Reshaping a nanobody against a bacterial acyl-CoA thioester hydrolase

The starting design is a 112-residue nanobody that sits across two helical patches and a loop of a bacterial acyl-CoA thioester hydrolase. All the structures here, and every gain, loss or tie, are computed rather than measured.

Target sequence: MHTLPIQLRFNDIDTMGHVNNAVIMEFFDLGKARFFHECGFDTDMEDFTVMVVHVEVDFRGQIHLYDNVSVETAVERVGNKSLHLFQRVVKADGTLCAECRTVMSGYSRSAGTSAAIPDAVRALLTA

Starting nanobody: EVQLVESGGGLVQAGGSLRLSCVASGITFPPKIMAWYRQPPGNERDWVATITSKRTYFADSVKGRFTVSRDNAKNTLYLQMNSLEPEDTATYYCWDHKYKIWGQGTLVTVSS

A model of the two together, with the target as the first chain:
Amino acid sequence: MHTLPIQLRFNDIDTMGHVNNAVIMEFFDLGKARFFHECGFDTDMEDFTVMVVHVEVDFRGQIHLYDNVSVETAVERVGNKSLHLFQRVVKADGTLCAECRTVMSGYSRSAGTSAAIPDAVRALLTA
Amino acid sequence: EVQLVESGGGLVQAGGSLRLSCVASGITFPPKIMAWYRQPPGNERDWVATITSKRTYFADSVKGRFTVSRDNAKNTLYLQMNSLEPEDTATYYCWDHKYKIWGQGTLVTVSS
Repeated sequence: MHTLPIQLRFNDIDTMGHVNNAVIMEFFDLGKARFFHECGFDTDMEDFTVMVVHVEVDFRGQIHLYDNVSVETAVERVGNKSLHLFQRVVKADGTLCAECRTVMSGYSRSAGTSAAIPDAVRALLTA
Repeated sequence: EVQLVESGGGLVQAGGSLRLSCVASGITFPPKIMAWYRQPPGNERDWVATITSKRTYFADSVKGRFTVSRDNAKNTLYLQMNSLEPEDTATYYCWDHKYKIWGQGTLVTVSS
């Protein structure tokens, strides 16, 4: 389970006094990006990448400006062309704020289509 | 032209060691992701180890026995193989993720 602390900003708070649900989606995206960066799967300049194709989110609790929150990211499984992630936004006291399941598809930029995850890259994702 | 050339294979007795080299040319070195694979006689190619800019990863069958390193001045990737077993007998290939290319391979034979 990879953990990324989130620095909340005034602009993250909506008129109802808590973090907007759309902003929570941004926390999940940042969690994925940091996870890939830290395992060495930095594909911005590579032909093979992964792209989000499906997202399911459950909002379980509100987040307020002075809350201390983190995004947790784990790989649930790696298929031939797919990567299945589970993520949570949690407060420092263990309160669950949101859960997210993401399906990403392997993609080749040069071919313009889905691609199998190479075994060498699979190792980075399952370690 | 992008090329990978493996060397250092040979015959070794069980318990012995070998160091394989993969010299890369025509690429910006060090590449972000490179790997070692091996193909045992009569079998499919198996993943052995991966090196990234951040860390190294190993197949369970070789953990603790194999290590991977780079020499940036020589554009060379290394696979250090220790405590070799007959099951390690294979042709070893270097692979570059960016260009999706393989070397020609170097044969390692481990005798009992």

Numbering is sequential along each chain rather than by an antibody scheme, and residues belong to the nanobody unless labelled as the target's. Framework residues Y37 and W47 lie against the target helix carrying D119, A120 and A123. In CDR2, T50, T52 and Y57 surround target L124, while K54 reaches target H37 on the other helix. In CDR3, W95 rests on target P118 and A120, H97 on target F48 and V121, and K98 on target E46. Each step alters the template, meaning the best design so far.

Q: Is Y57V predicted to hurt the interaction with the target?

A: No, it should help. In CDR2, Y57 hydrogen-bonds to the backbone of target C39 and touches target A123, L124 and A127. Valine keeps only the alanines, but R55 now meets target C39 and bonds to the backbone of target L124, while K32 gains a salt bridge with target D44. The smaller side chain may let its neighbours settle closer. V57 joins the template.

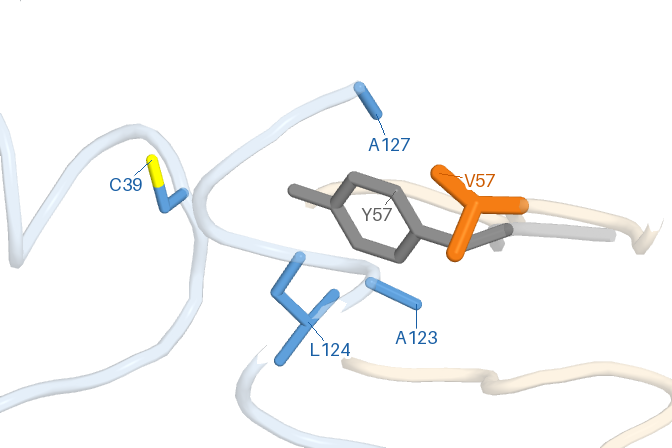
Y57V beside target C39, A123, L124 and A127, with the old side chain gray, the new one orange and target residues blue. Here and below, any dashes link polar atoms that lie close in one sampled model; the text goes by what most predictions agree on, which may be fewer bonds.

Q: Is R55W predicted to bind better than the template, worse, or the same?

A: Much worse. R55 in CDR2 lies against target C39 and L124, bonding to the latter's backbone. With tryptophan there, no reliable binding position emerges. A broad, rigid ring may be harder to accommodate than a flexible arginine.

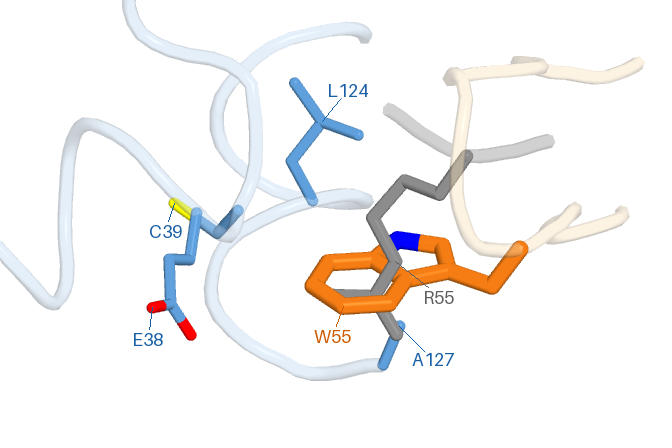
R55W with target E38, C39, L124 and A127.

Q: True or false: K54E/R55T/W95I changes predicted binding very little.

A: False; it deteriorates sharply, and the nanobody cannot be placed with confidence. Glutamate reverses the charge beside target E38, threonine shortens the reach toward target L124, and isoleucine removes the ring covering target P118 and A120. Any of these could be responsible.

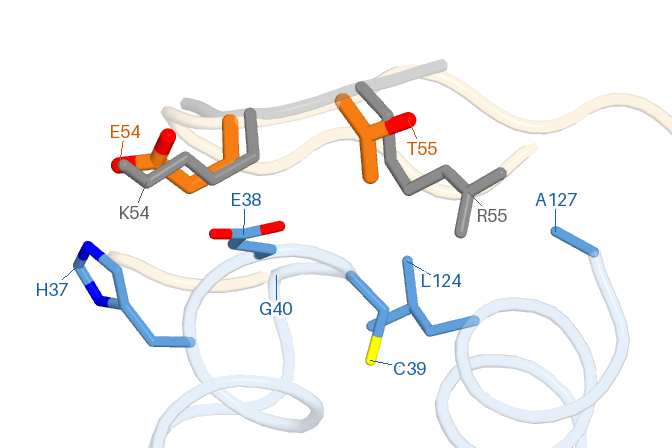
K54E and R55T near target H37 to G40, L124 and A127.

Q: Is A35L/R55Y tolerated without loss of predicted affinity?

A: No, the predicted loss is large, with no dependable pose. A35 in CDR1 just grazes target A120, so leucine may crowd that spot. Tyrosine also puts another ring at 55, and the two effects cannot be separated.

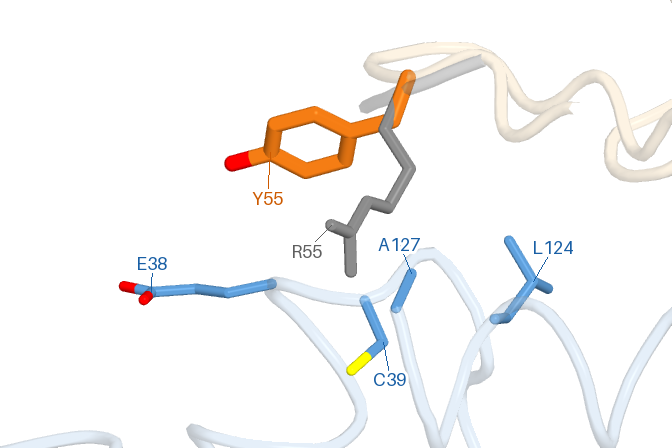
R55Y, overlaid on the template's pose, with target E38, C39, L124 and A127.

Q: Is it true that K54R/R55Y would leave predicted binding unaffected?

A: No, it would drop steeply, leaving the pose uncertain. K54 hydrogen-bonds to target H37, and arginine preserves its positive charge. The recurring aromatic at 55 is the likelier culprit, though this pair alone cannot prove it.

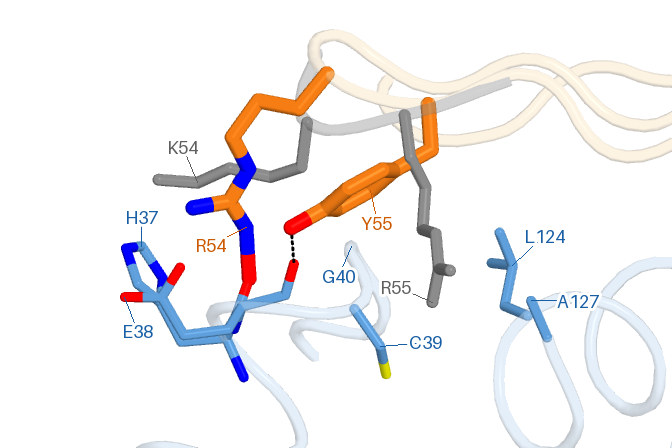
K54R and R55Y near target H37 to G40, L124 and A127.

Q: Is K54V/R55A likely to weaken the modelled interaction?

A: Yes, it likely does. Both short side chains only brush the target, V54 along H37 to G40 and A55 at target C39. The hydrogen bonds from both positions disappear, as does the salt bridge from K32 to target D44. This edge of CDR2 seems to need some reach.

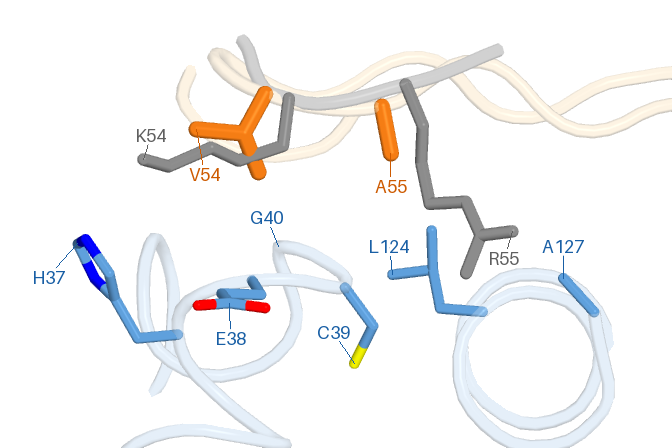
K54V and R55A near target H37 to G40, L124 and A127.

Q: Does K100S come out better, worse, or the same for predicted binding?

A: About the same. In CDR3, a salt bridge to target D47 becomes a hydrogen bond. H97 and the K98 backbone gain bonds to target E46, while K54 loses its bond to target H37 and H97 leaves target V121. The trades appear to cancel, and the template keeps K100.

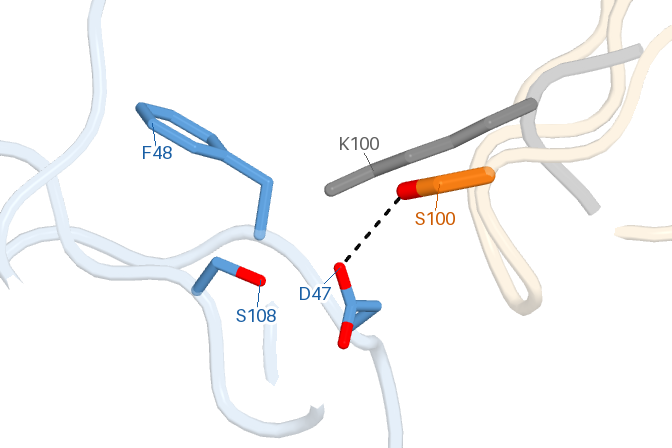
K100S with target D47, F48 and S108.

Q: True or false: K32Y/I33H makes little difference to predicted binding.

A: False; it deteriorates. In CDR1, K32 pairs with target D44 and I33 nestles against target F41 and L124. Tyrosine finds no lasting partner, and the more polar histidine only skims target G40 and L124. The nanobody shifts, picking up contacts elsewhere but breaking the bonds from Y37 and T50 to the backbone of target A120.

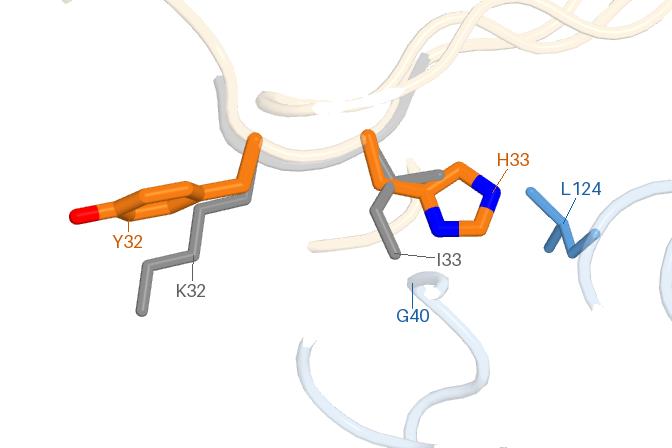
K32Y and I33H by target G40 and L124, with the template overlaid on the new pose.

Q: Can the template take I33L/K54R/H97N without losing predicted affinity?

A: Yes, and predicted affinity even improves. L33 keeps target L124 but leaves target F41. R54 bonds to both the side chain and backbone of target H37. Where H97 leaned on target F48 and V121, N97 hydrogen-bonds to target E46 and the backbones of target D47 and F48.

The K98 backbone also bonds to target E46, although K100 loses its salt bridge. The new polar network plausibly helps, but no substitution can claim the gain alone. All three enter the template.

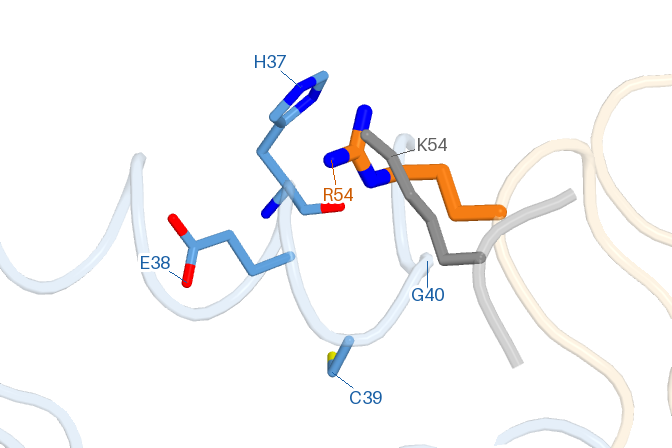
K54R with target H37, E38, C39 and G40.

Q: Would L33F/V57A/N97K leave predicted binding as it is?

A: No, it would fall a long way, and no convincing complex forms. Phenylalanine adds bulk by target L124, alanine offers less to target A123, and lysine replaces the short amide bonding along target E46 to F48. Which matters most is unresolved.

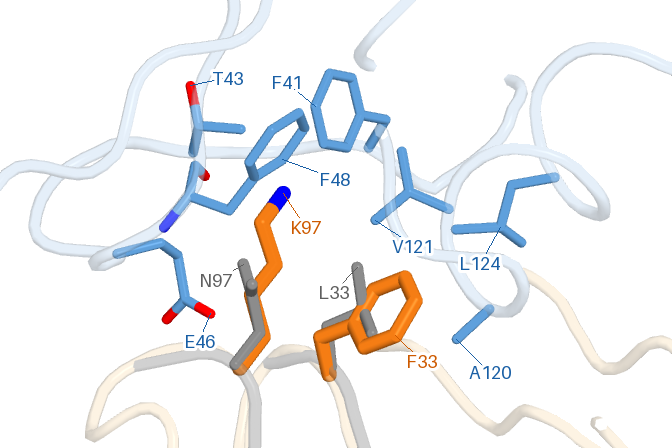
L33F and N97K, overlaid on the template's pose, near target F41, E46, F48 and L124.

Q: Is K32R/N97Q expected to harm the interaction?

A: Yes, badly, though both substitutions are conservative. K32, now engaging target D42 and the backbone of target D44, gives way to an arginine that pairs with target E46. Glutamine retains only the bond to the backbone of target F48, and K98 loses its backbone bonds to target E46 and D47. K100 regains its salt bridge, but the longer side chains seem to upset the fit along this loop.

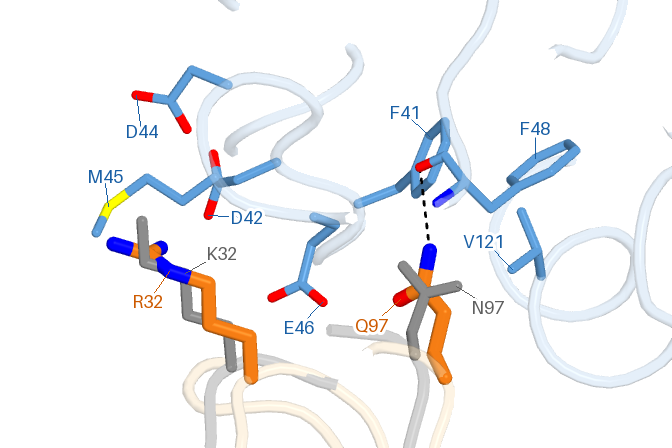
K32R and N97Q near target D42, D44, E46 and F48.

Q: How does P31L/K100Q compare with the template in predicted binding: better, worse, or the same?

A: Better. Neither residue at 31 in CDR1 holds a stable target contact, and Q100 rests on target D47 as K100 does. L33 picks up target F41, while K32 loses its bond to the backbone of target D44. These small shifts do not clearly explain the gain. Both substitutions are carried forward.

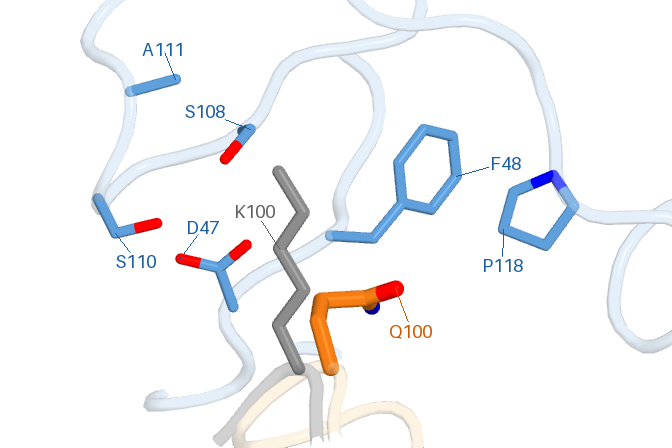
K100Q with target D47, F48, S108, S110, A111 and P118.

Q: True or false: Q100Y barely changes predicted binding.

A: True. The ring keeps target D47 and extends to target F48 and P118. N97 also settles against target F48, while K98 leaves target M45. The broader contact brings no clear benefit, so Q100 stays.

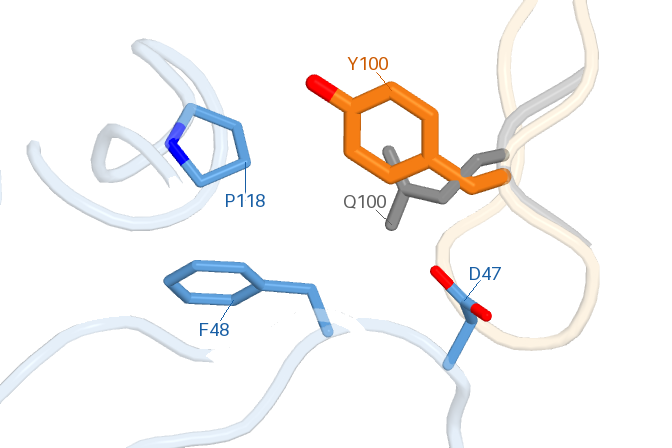
Q100Y with target D47, F48 and P118.

Q: Is R55G tolerated with no loss of predicted affinity?

A: Yes, predicted affinity is about unchanged. R55 now touches only target C39. Glycine gives that up, and R54 takes it over while loosening its hold on target H37. The side chain at 55 looks dispensable here, suggesting that bulk is the trouble with the earlier rings. The template retains R55.

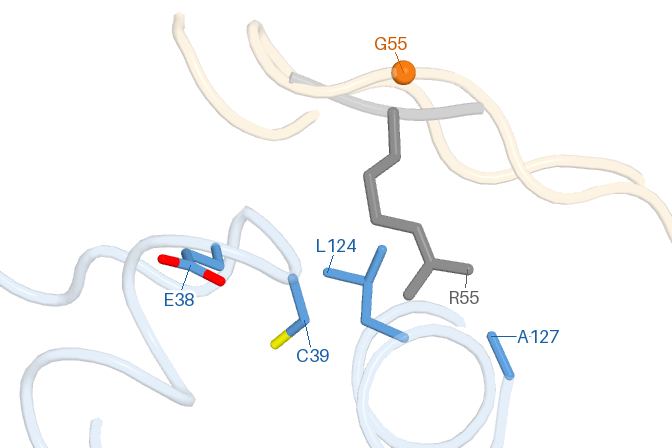
R55G with target E38, C39, L124 and A127.

Q: Is it true that T50I/T52Y/R55S would have no effect on predicted binding?

A: No, it would plunge, with no trustworthy pose. Isoleucine lacks the hydroxyl that lets T50 bond to the backbone of target A120, and tyrosine may not fit where T52 meets target G40 and L124. Since glycine is accepted at 55, the threonine replacements are the stronger suspects.

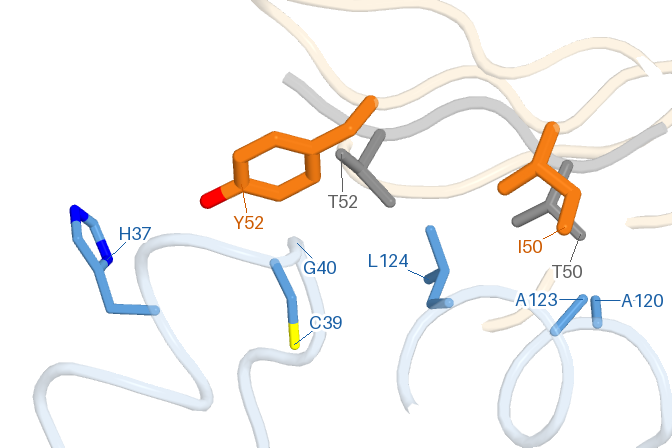
T50I and T52Y near target C39, G40, A120 and L124.

Q: Is T50I/T52L/Q100H likely to damage the modelled interaction?

A: Yes, severely, and the pose is again unresolved. Both threonines become larger, nonpolar residues, while histidine replaces the glutamine beside target D47. Position 100 has accepted varied side chains, so suspicion falls on 50 and 52, without distinguishing between them.

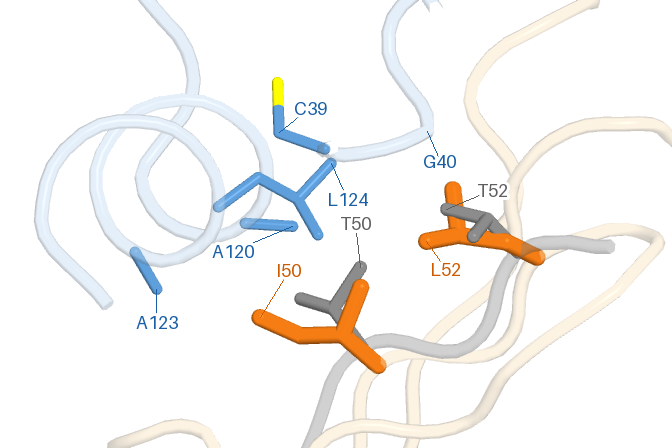
T50I and T52L near target C39, G40, A120, A123 and L124.

Q: Is predicted binding better, worse, or the same with N97H?

A: Worse. Histidine, the starting residue, leans on target F41 and E46 but loses the hydrogen bonds along target E46 to F48. K98's backbone bonds go too, and Q100 leaves target D47. This single substitution shows that asparagine matters, probably because its compact amide helps align CDR3 with the target loop.

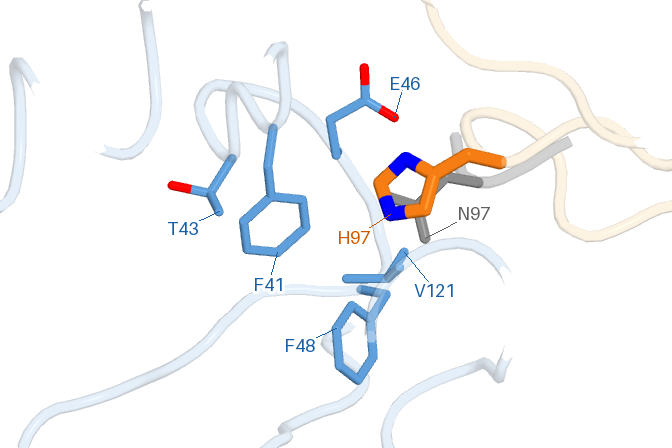
N97H with target F41, T43, E46, F48 and V121.

Q: True or false: V57T has little effect on predicted binding.

A: True. Threonine is shaped much like valine and touches target A123 just as valine does. Size seems to count for more than polarity here. V57 remains in the template.

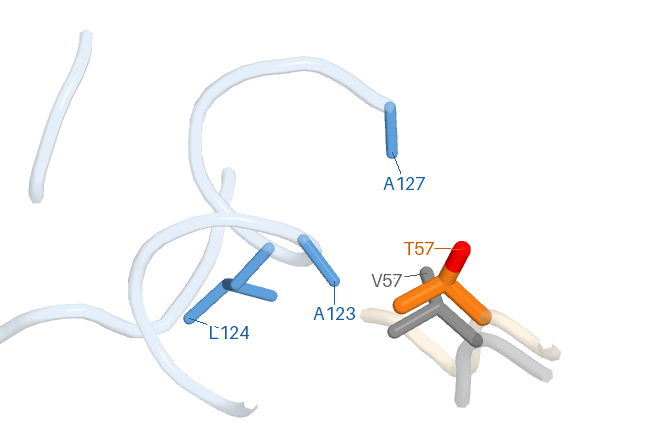
V57T with target A123, L124 and A127.

Q: Does predicted affinity hold up under L31S/F58Y/N97H?

A: No, it declines. S31 only grazes target D44, and position 58 in CDR2 has no lasting contact either way. H97 bonds to the backbone of target D44 instead of along target E46 to F48. K98 loses target M45 and its backbone bond to target E46, and L33 leaves target F41. The result is consistent with N97H alone.

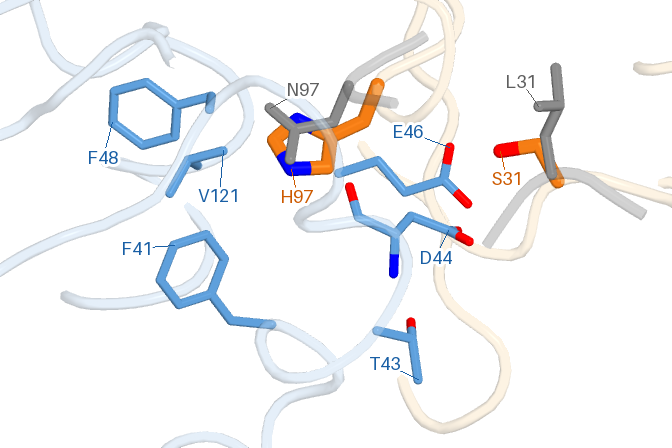
L31S and N97H near target F41, D44, E46 and F48.

The best design overall is P31L/I33L/K54R/Y57V/H97N/K100Q. It is predicted to bind far better than the start, with a confidently modelled interface.

Final nanobody: EVQLVESGGGLVQAGGSLRLSCVASGITFPLKLMAWYRQPPGNERDWVATITSRRTVFADSVKGRFTVSRDNAKNTLYLQMNSLEPEDTATYYCWDNKYQIWGQGTLVTVSS

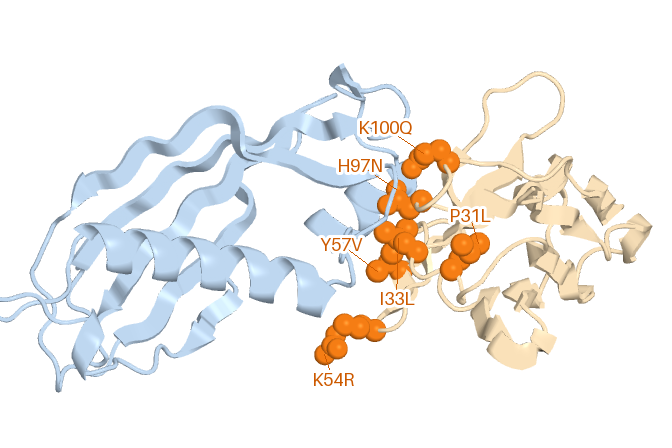
The final complex, with the target pale blue, the nanobody pale orange and side chains that differ from the start as orange spheres.

Against this target, the predictions favor a close fit to the surface from P118 to L124. Aromatic Y37, W47 and W95 cover it, Y37 and T50 bond to the backbone of target A120, and T52 and an aliphatic residue at 33 meet target L124. Position 57 suits a compact valine or threonine against target A123. Toward target H37, the preference is for a long hydrogen-bond donor at 54, such as arginine.

Along the acidic target loop, the predictions favor K32 and especially asparagine at 97, with the backbones of N97 and K98 bonding to target E46 and D47. Position 100 is permissive, and 55 can do without a side chain. The things to avoid are aromatic bulk at 55, histidine at 97 and, on evidence from combined substitutions only, longer side chains at 97, rings at 32 and 33, and large hydrophobic replacements for T50 and T52.